Researcher: The target is the NYN domain-containing protein from Rhizophagus: MATVNEGLLRIGNWIIMFDLGATALRRSYGSHSRAYQDISQIMAYYGFVRIQYSVYRHPTGCPLMIACAAIINIRGLHWTAGNFQGNPHVREIRIAIQRSQAMVMTPFVRGGPLPFIPLW

The starting nanobody, numbered sequentially along its chain, is: QVQLQESGGGLVQAGGSLRLSCAASGTISSINTMGWYRQAPGKEREFVAAILSFGLPEYADSVKGRFTISRDNAKNTVYLQMNSLKPEDTAVYYCAVRVGNLVTFTVEDYWGQGTQVTVSS

This is the structural model for those sequences.
Amino acid sequence: MATVNEGLLRIGNWIIMFDLGATALRRSYGSHSRAYQDISQIMAYYGFVRIQYSVYRHPTGCPLMIACAAIINIRGLHWTAGNFQGNPHVREIRIAIQRSQAMVMTPFVRGGPLPFIPLW
Amino acid sequence: QVQLQESGGGLVQAGGSLRLSCAASGTISSINTMGWYRQAPGKEREFVAAILSFGLPEYADSVKGRFTISRDNAKNTVYLQMNSLKPEDTAVYYCAVRVGNLVTFTVEDYWGQGTQVTVSS
Repeated sequence: MATVNEGLLRIGNWIIMFDLGATALRRSYGSHSRAYQDISQIMAYYGFVRIQYSVYRHPTGCPLMIACAAIINIRGLHWTAGNFQGNPHVREIRIAIQRSQAMVMTPFVRGGPLPFIPLW
Repeated sequence: QVQLQESGGGLVQAGGSLRLSCAASGTISSINTMGWYRQAPGKEREFVAAILSFGLPEYADSVKGRFTISRDNAKNTVYLQMNSLKPEDTAVYYCAVRVGNLVTFTVEDYWGQGTQVTVSS
């Protein structure tokens, strides 16, 4: 009997970030563009909007369960779990939450690195 | 935990049509993908088509435009309509179901026994 993790009910403007092995995908399937299209269609179904090349955000907010459902659908695609000669088709995929708190920019103004953007 | 029953294979002439069916029984979460793979003698199993629970289909390039995948969620059944069949489509066709699990954050694969499709010239 399965139980739902209570953290899956947490509402947020979830961000899904990924990094694909485009060369590995081209070697395995002749093209990598279909993989981005597959992800785009799944993200659209769950209400995510692309904000950068490989970054999607839920603009109105949703339970974490919805972000996880999107990733499970992505994992269910025929190409995601595979590799070409040990080079994975999906190098990285993560869920993060965008927070509405002020970021401390003082080190950056002084010539330091950009501030850390919190992830949970 | 999921049992798959395939049907609809057989011998057909080139240019003909066949319709494969696969009924899934057992406990299936709402996050699942149903599809078809095939394996010709001496070759590795290859992807043919899949359809997500919300109806998004996907096809291998070699069958796009000739094959149509569909599903009936009330019956937990996936169908593959195969038109304009060619001798190179000859293979054992396997039903596959991938079931997502939100508790364990995993995907589990279930496979049918396979059904032979033979396309004669």

Modeller: None of these binders has been made or assayed, so all structures and effects on binding are predictions.

Researcher: The first candidate makes the replacements T33L and E58H in the binder. T33 grazes target G76, while E58 lies against target H78 and hydrogen-bonds to it. What happens?

Modeller: The calculation strongly disfavors the pair relative to the start and finds no reliable binding pose. Losing the glutamate's hydrogen bond may matter, but either replacement could be responsible.

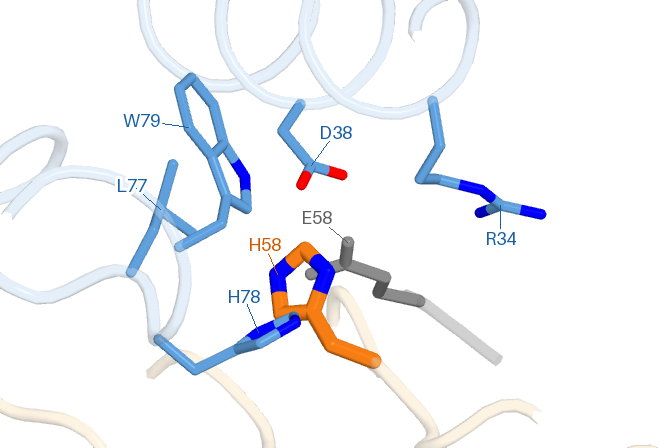
E58H beside target D38 and H78, with the old side chain gray, the new one orange and target residues blue. In every panel, a dashed line is a polar contact in that particular model; the text follows the consensus of the predictions, so the two can differ.

Researcher: What about I31M with E58Y? Binder I31, in CDR1, rests on target A69 and I72, and E58 again starts beside target H78.

Modeller: This is heavily disfavored too, with no dependable placement. Two contact points change together, so the cause stays open.

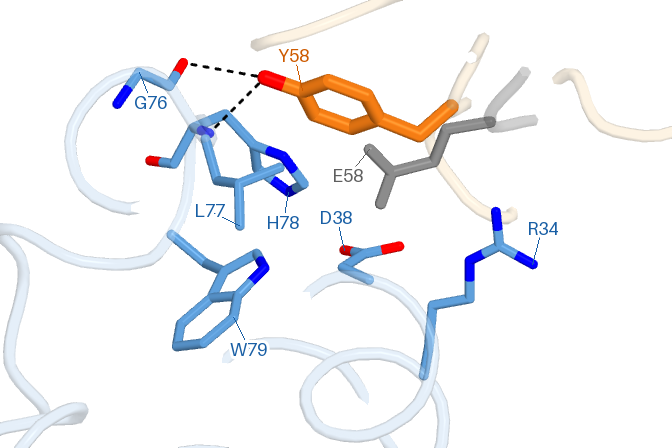
E58Y near target D38, L77 and H78.

Researcher: Binder F54, in CDR2, sits against I42 and Y45 on a target helix. How does F54Q fare alone?

Modeller: It is strongly disfavored, and no convincing complex emerges. Polar glutamine probably cannot cover that hydrophobic patch as a phenyl ring does.

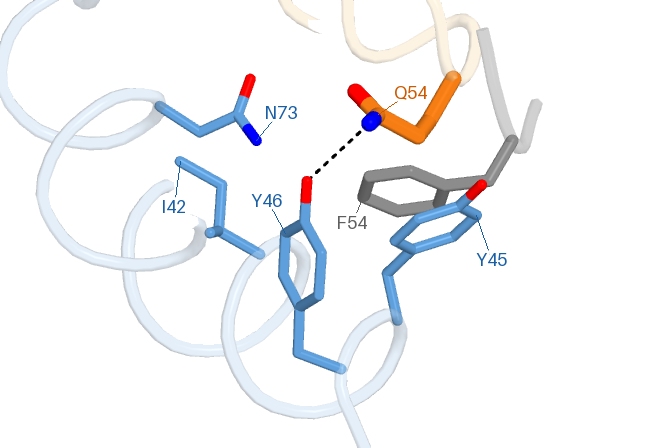
F54Q with target I42, Y45, Y46 and N73.

Researcher: Next come L56A, R98P and F105N. On the target, binder L56 touches Q41, R98 hydrogen-bonds to the backbone of G76 and L77, and F105 covers C68 and I72.

Modeller: The calculation disfavors these by a wide margin, leaving the pose uncertain. Two hydrophobic side chains shrink and proline may distort CDR3, though the effects cannot be separated.

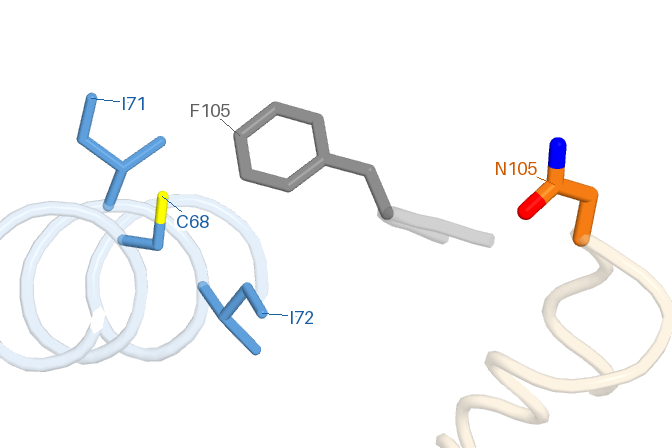
F105N laid onto the earlier pose, near target C68, I71 and I72.

Researcher: And T33N, F54I and R98A? Binder T33 and R98 border target G76, while F54 meets target I42 and Y45.

Modeller: Strongly disfavored, without a trustworthy pose. Branched isoleucine may fit the flat ring's place poorly, but it is only one of three changes.

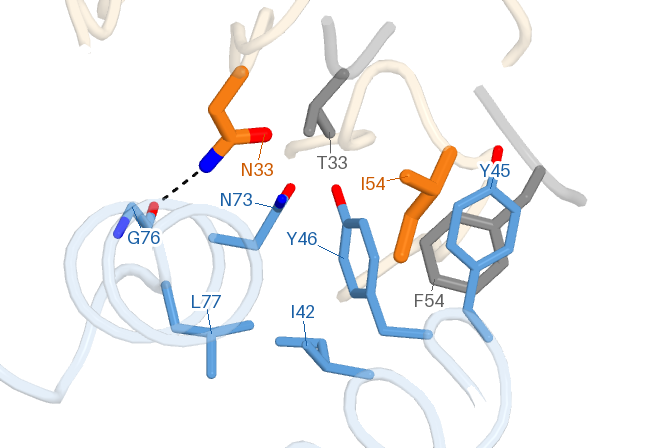
F54I and T33N among target I42, Y45, N73 and G76.

Researcher: F54Y adds just a hydroxyl to the ring facing target I42 and Y45. What does that do?

Modeller: It is sharply disfavored, and the binder has no clear placement. The site may lack room or a partner for the hydroxyl, so being aromatic appears insufficient.

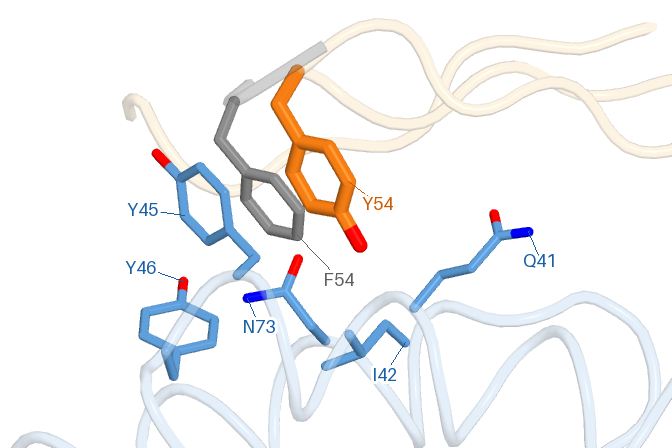
F54Y beside target Q41, I42 and Y45.

Researcher: Now R98I alone. This CDR3 arginine bonds to the backbone of target G76 and L77, close to target R75.

Modeller: The calculation favors it over the start, making it the best design so far. I98 gives up the hydrogen bonds but still touches G76. Binder E58 gains contact with target L77 and a bond to the H78 backbone, binder V107 moves from target R75 to I72, and binder L102 leaves target C68 and I72. Relief of repulsion from R75 plausibly outweighs the lost bonds. Proline and alanine also remove the charge, but their candidates carry other changes.

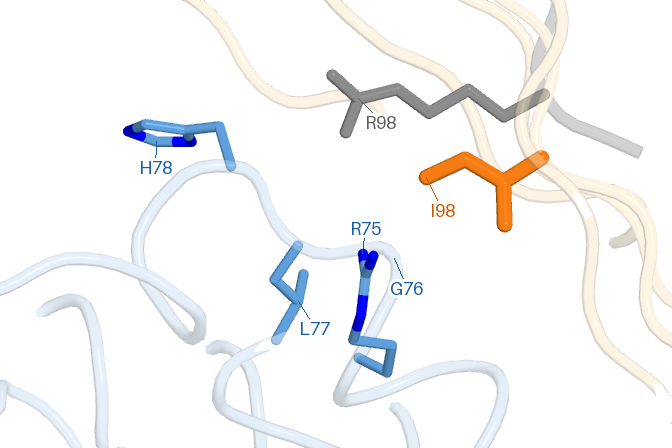
R98I next to target R75, G76 and L77.

Researcher: With I98 carried forward, what about E58Y alone? The glutamate sits near target D38, touches L77 and H78, and bonds to both backbone and side chain of H78.

Modeller: Against the best design so far, it is strongly disfavored. Tyrosine retains the L77 contact and backbone bond, but loses the packing and hydrogen bond with the H78 side chain, apparently gaining too little in return.

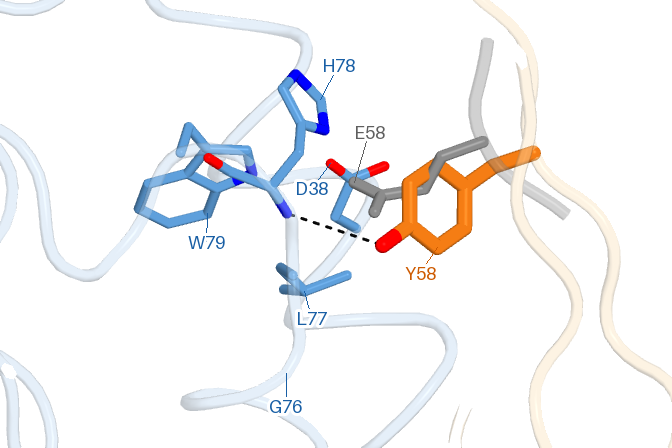
E58Y alongside target D38, L77, H78 and W79.

Researcher: Binder L102 in CDR3 now leans on target M65. How does L102Y come out?

Modeller: The calculation heavily disfavors it and cannot settle on a pose. The larger, rigid ring may not fit where leucine does.

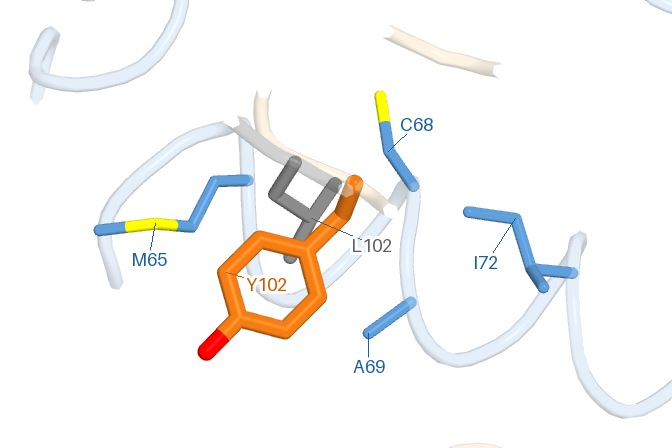
L102Y with target M65, C68, A69 and I72.

Researcher: Consider I31L, L56Y and E58R. Binder I31 contacts target A69 and I72, L56 contacts target Q41, and E58 holds target H78 near the similarly charged D38.

Modeller: This candidate is favored, and all three replacements carry forward. L31 keeps the same partners. Y56 lies against Q41 and D38 and hydrogen-bonds to D38. R58 lets go of H78 and forms a salt bridge with D38, despite positive target R34 nearby. Turning repulsion into attraction may supply the compensation that tyrosine at 58 lacks, although no single replacement can take the credit.

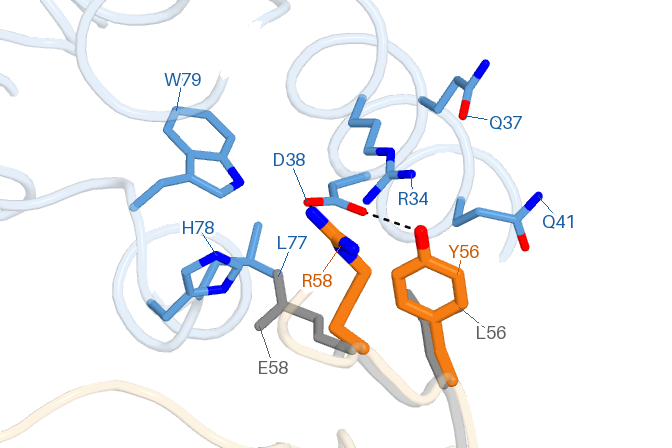
E58R and L56Y around target R34, D38, Q41 and H78.

Researcher: What of S53H, Y56F and D109F? Binder S53 brushes target N73, Y56 bonds to target D38, and D109 forms a salt bridge with target R75.

Modeller: They are strongly disfavored, and the binder adopts a different pose. H53 only skims target E6, F56 skims target R10 and L119, and F109 has no consistent partner. Removing a hydrogen bond and a salt bridge together probably undermines the earlier arrangement.

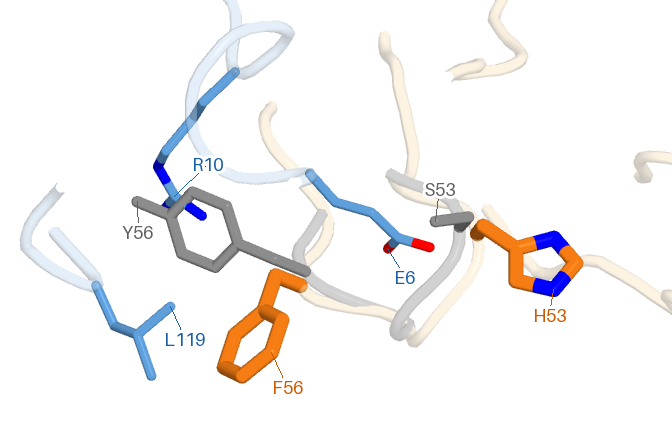
Y56F and S53H near target E6, R10 and L119, with the old binder laid onto the new pose.

Researcher: Then F54L with Y56S, where the binder's rings cover target I42 and Y45, and D38 and Q41, respectively?

Modeller: The pair is disfavored by a large margin, with no credible pose. Both side chains shrink, which likely strips away much of CDR2's contact with that helix.

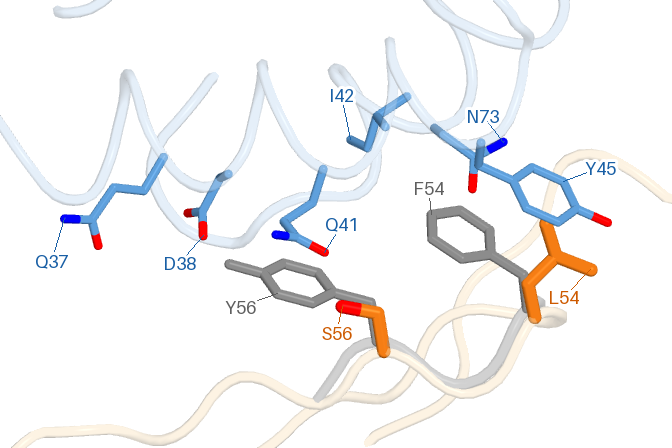
F54L and Y56S laid onto the earlier pose, beside target D38, Q41, I42 and Y45.

Researcher: How about S53H with F105Y? Binder S53 just reaches target N73, and F105 by now sits among target L8, C68, M103, L114 and I117.

Modeller: The calculation favors this pair, and both join the best design so far. H53 rests on target Y45 and hydrogen-bonds to Y46 and N73. Y105 keeps L8, L114 and I117, leaves C68 and M103, and touches target P115, bonding to its backbone. Binder L102 also gains contacts with target M65 and I72. Both new rings seem to combine packing with polar anchoring, though their shares are unknown. The earlier S53H candidate therefore probably suffers from its other replacements.

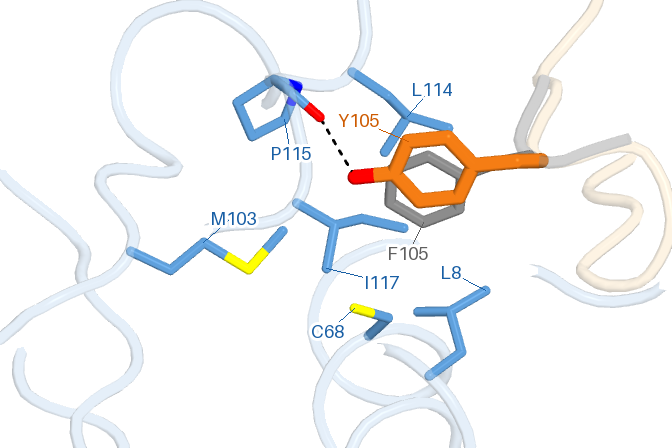
F105Y among target L8, L114, P115 and I117.

Researcher: Next are Y56N and I98Y. Binder Y56 engages target D38 and Q41, and I98 touches target G76.

Modeller: These are strongly disfavored. The binder sits differently, with N56 lacking a stable contact and Y98 meeting target I11 and P63. Asparagine may be too short to reach D38, or tyrosine too bulky beside G76.

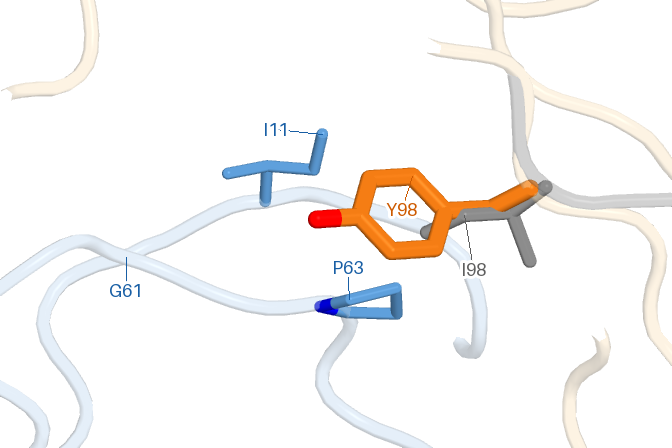
I98Y near target I11, G61 and P63, with the old binder laid onto the new pose.

Researcher: And Y105E alone? The tyrosine lies among target L8, L114 and I117 and bonds to the P115 backbone.

Modeller: The calculation sharply disfavors it, yielding no reliable complex. Glutamate would bring a charge into hydrophobic surroundings and cannot normally donate a hydrogen bond, which likely explains the result.

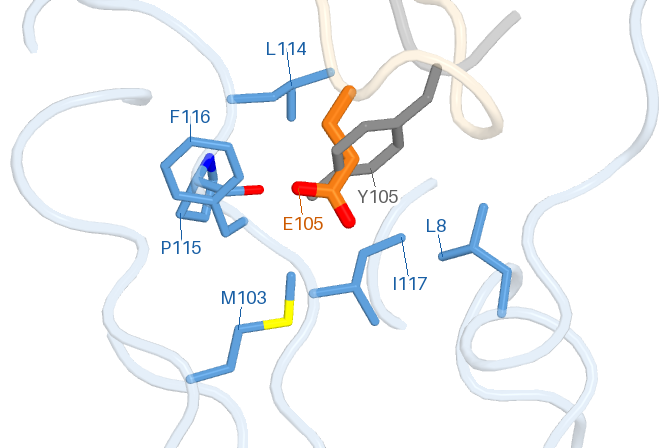
Y105E laid onto the earlier pose, with target L8, L114, P115 and I117.

Researcher: What happens with H53L and F54W? Binder H53 bonds to target Y46 and N73, and F54 covers target I42 and Y45.

Modeller: They are heavily disfavored, and the pose shifts. L53 has no lasting contact and W54 merely grazes target E6. Binder L31 also loses target I72, and Y56 loses target D38. Leucine cannot make histidine's hydrogen bonds and tryptophan may crowd the helix, so either could contribute.

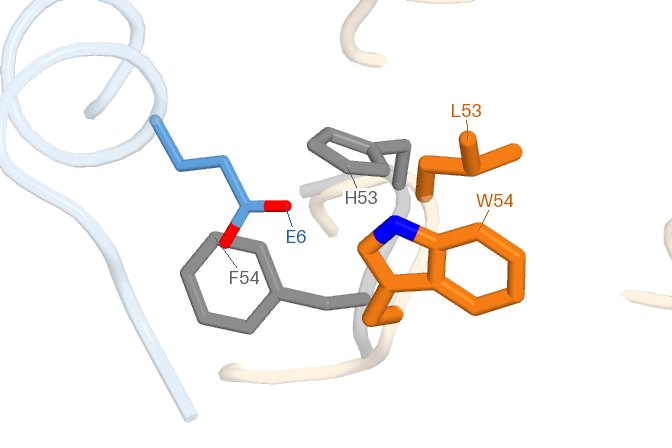
F54W and H53L with target E6, the old binder laid onto the new pose.

Researcher: Take T33A, L52H and Y105W. Binder T33 lightly touches target N73 and G76, L52 rests on target I42, and Y105 occupies the patch around target P115.

Modeller: This candidate is strongly disfavored, with its placement unresolved. Histidine may be too polar for I42, and tryptophan lacks tyrosine's hydroxyl, but no individual cause is established.

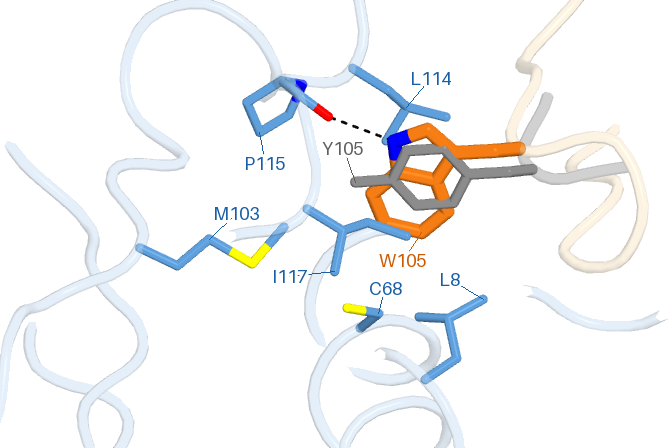
Y105W beside target L8, L114, P115 and I117.

Researcher: Which design is best overall?

Modeller: The one carrying I31L, S53H, L56Y, E58R, R98I and F105Y. The calculation strongly favors it over the start and predicts its interface with confidence: QVQLQESGGGLVQAGGSLRLSCAASGTISSLNTMGWYRQAPGKEREFVAAILHFGYPRYADSVKGRFTISRDNAKNTVYLQMNSLKPEDTAVYYCAVIVGNLVTYTVEDYWGQGTQVTVSS

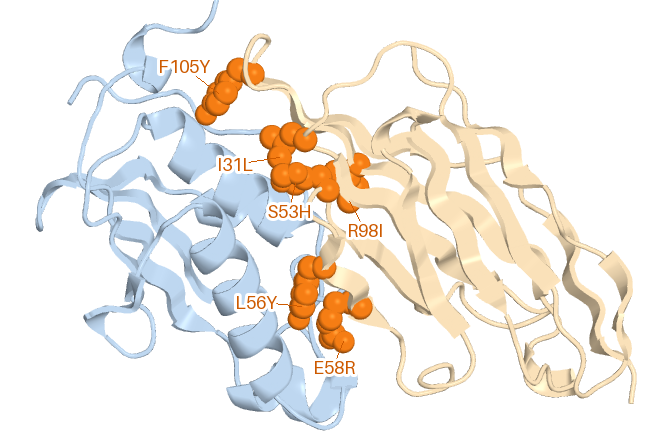
The whole final complex, with the target pale blue, the binder pale orange and side chains that differ from the start as orange spheres.

Researcher: So what does this target want from a binder?

Modeller: The predictions favor a CDR2 that combines hydrophobic fit with polar anchors. Binder L52 and F54 cover target I42, with F54 also on Y45. Histidine at 53 bonds to target Y46 and N73, while tyrosine at 56 and arginine at 58 complement acidic target D38, though these three are supported only in combinations.

Elsewhere, they favor aliphatic side chains at binder 31, 102 and 107 around target I72, and uncharged isoleucine at 98 against target G76. Acidic binder D109 pairs with target R75, and tyrosine at 105 fills the target's L8, L114 and I117 patch while bonding to the P115 backbone.

Single replacements argue against glutamine or tyrosine at binder 54, tyrosine at 58 or 102, arginine at 98 and glutamate at 105. Combined replacements suggest, less firmly, avoiding other changes to F54, a smaller side chain at 56 or loss of the charge at 109.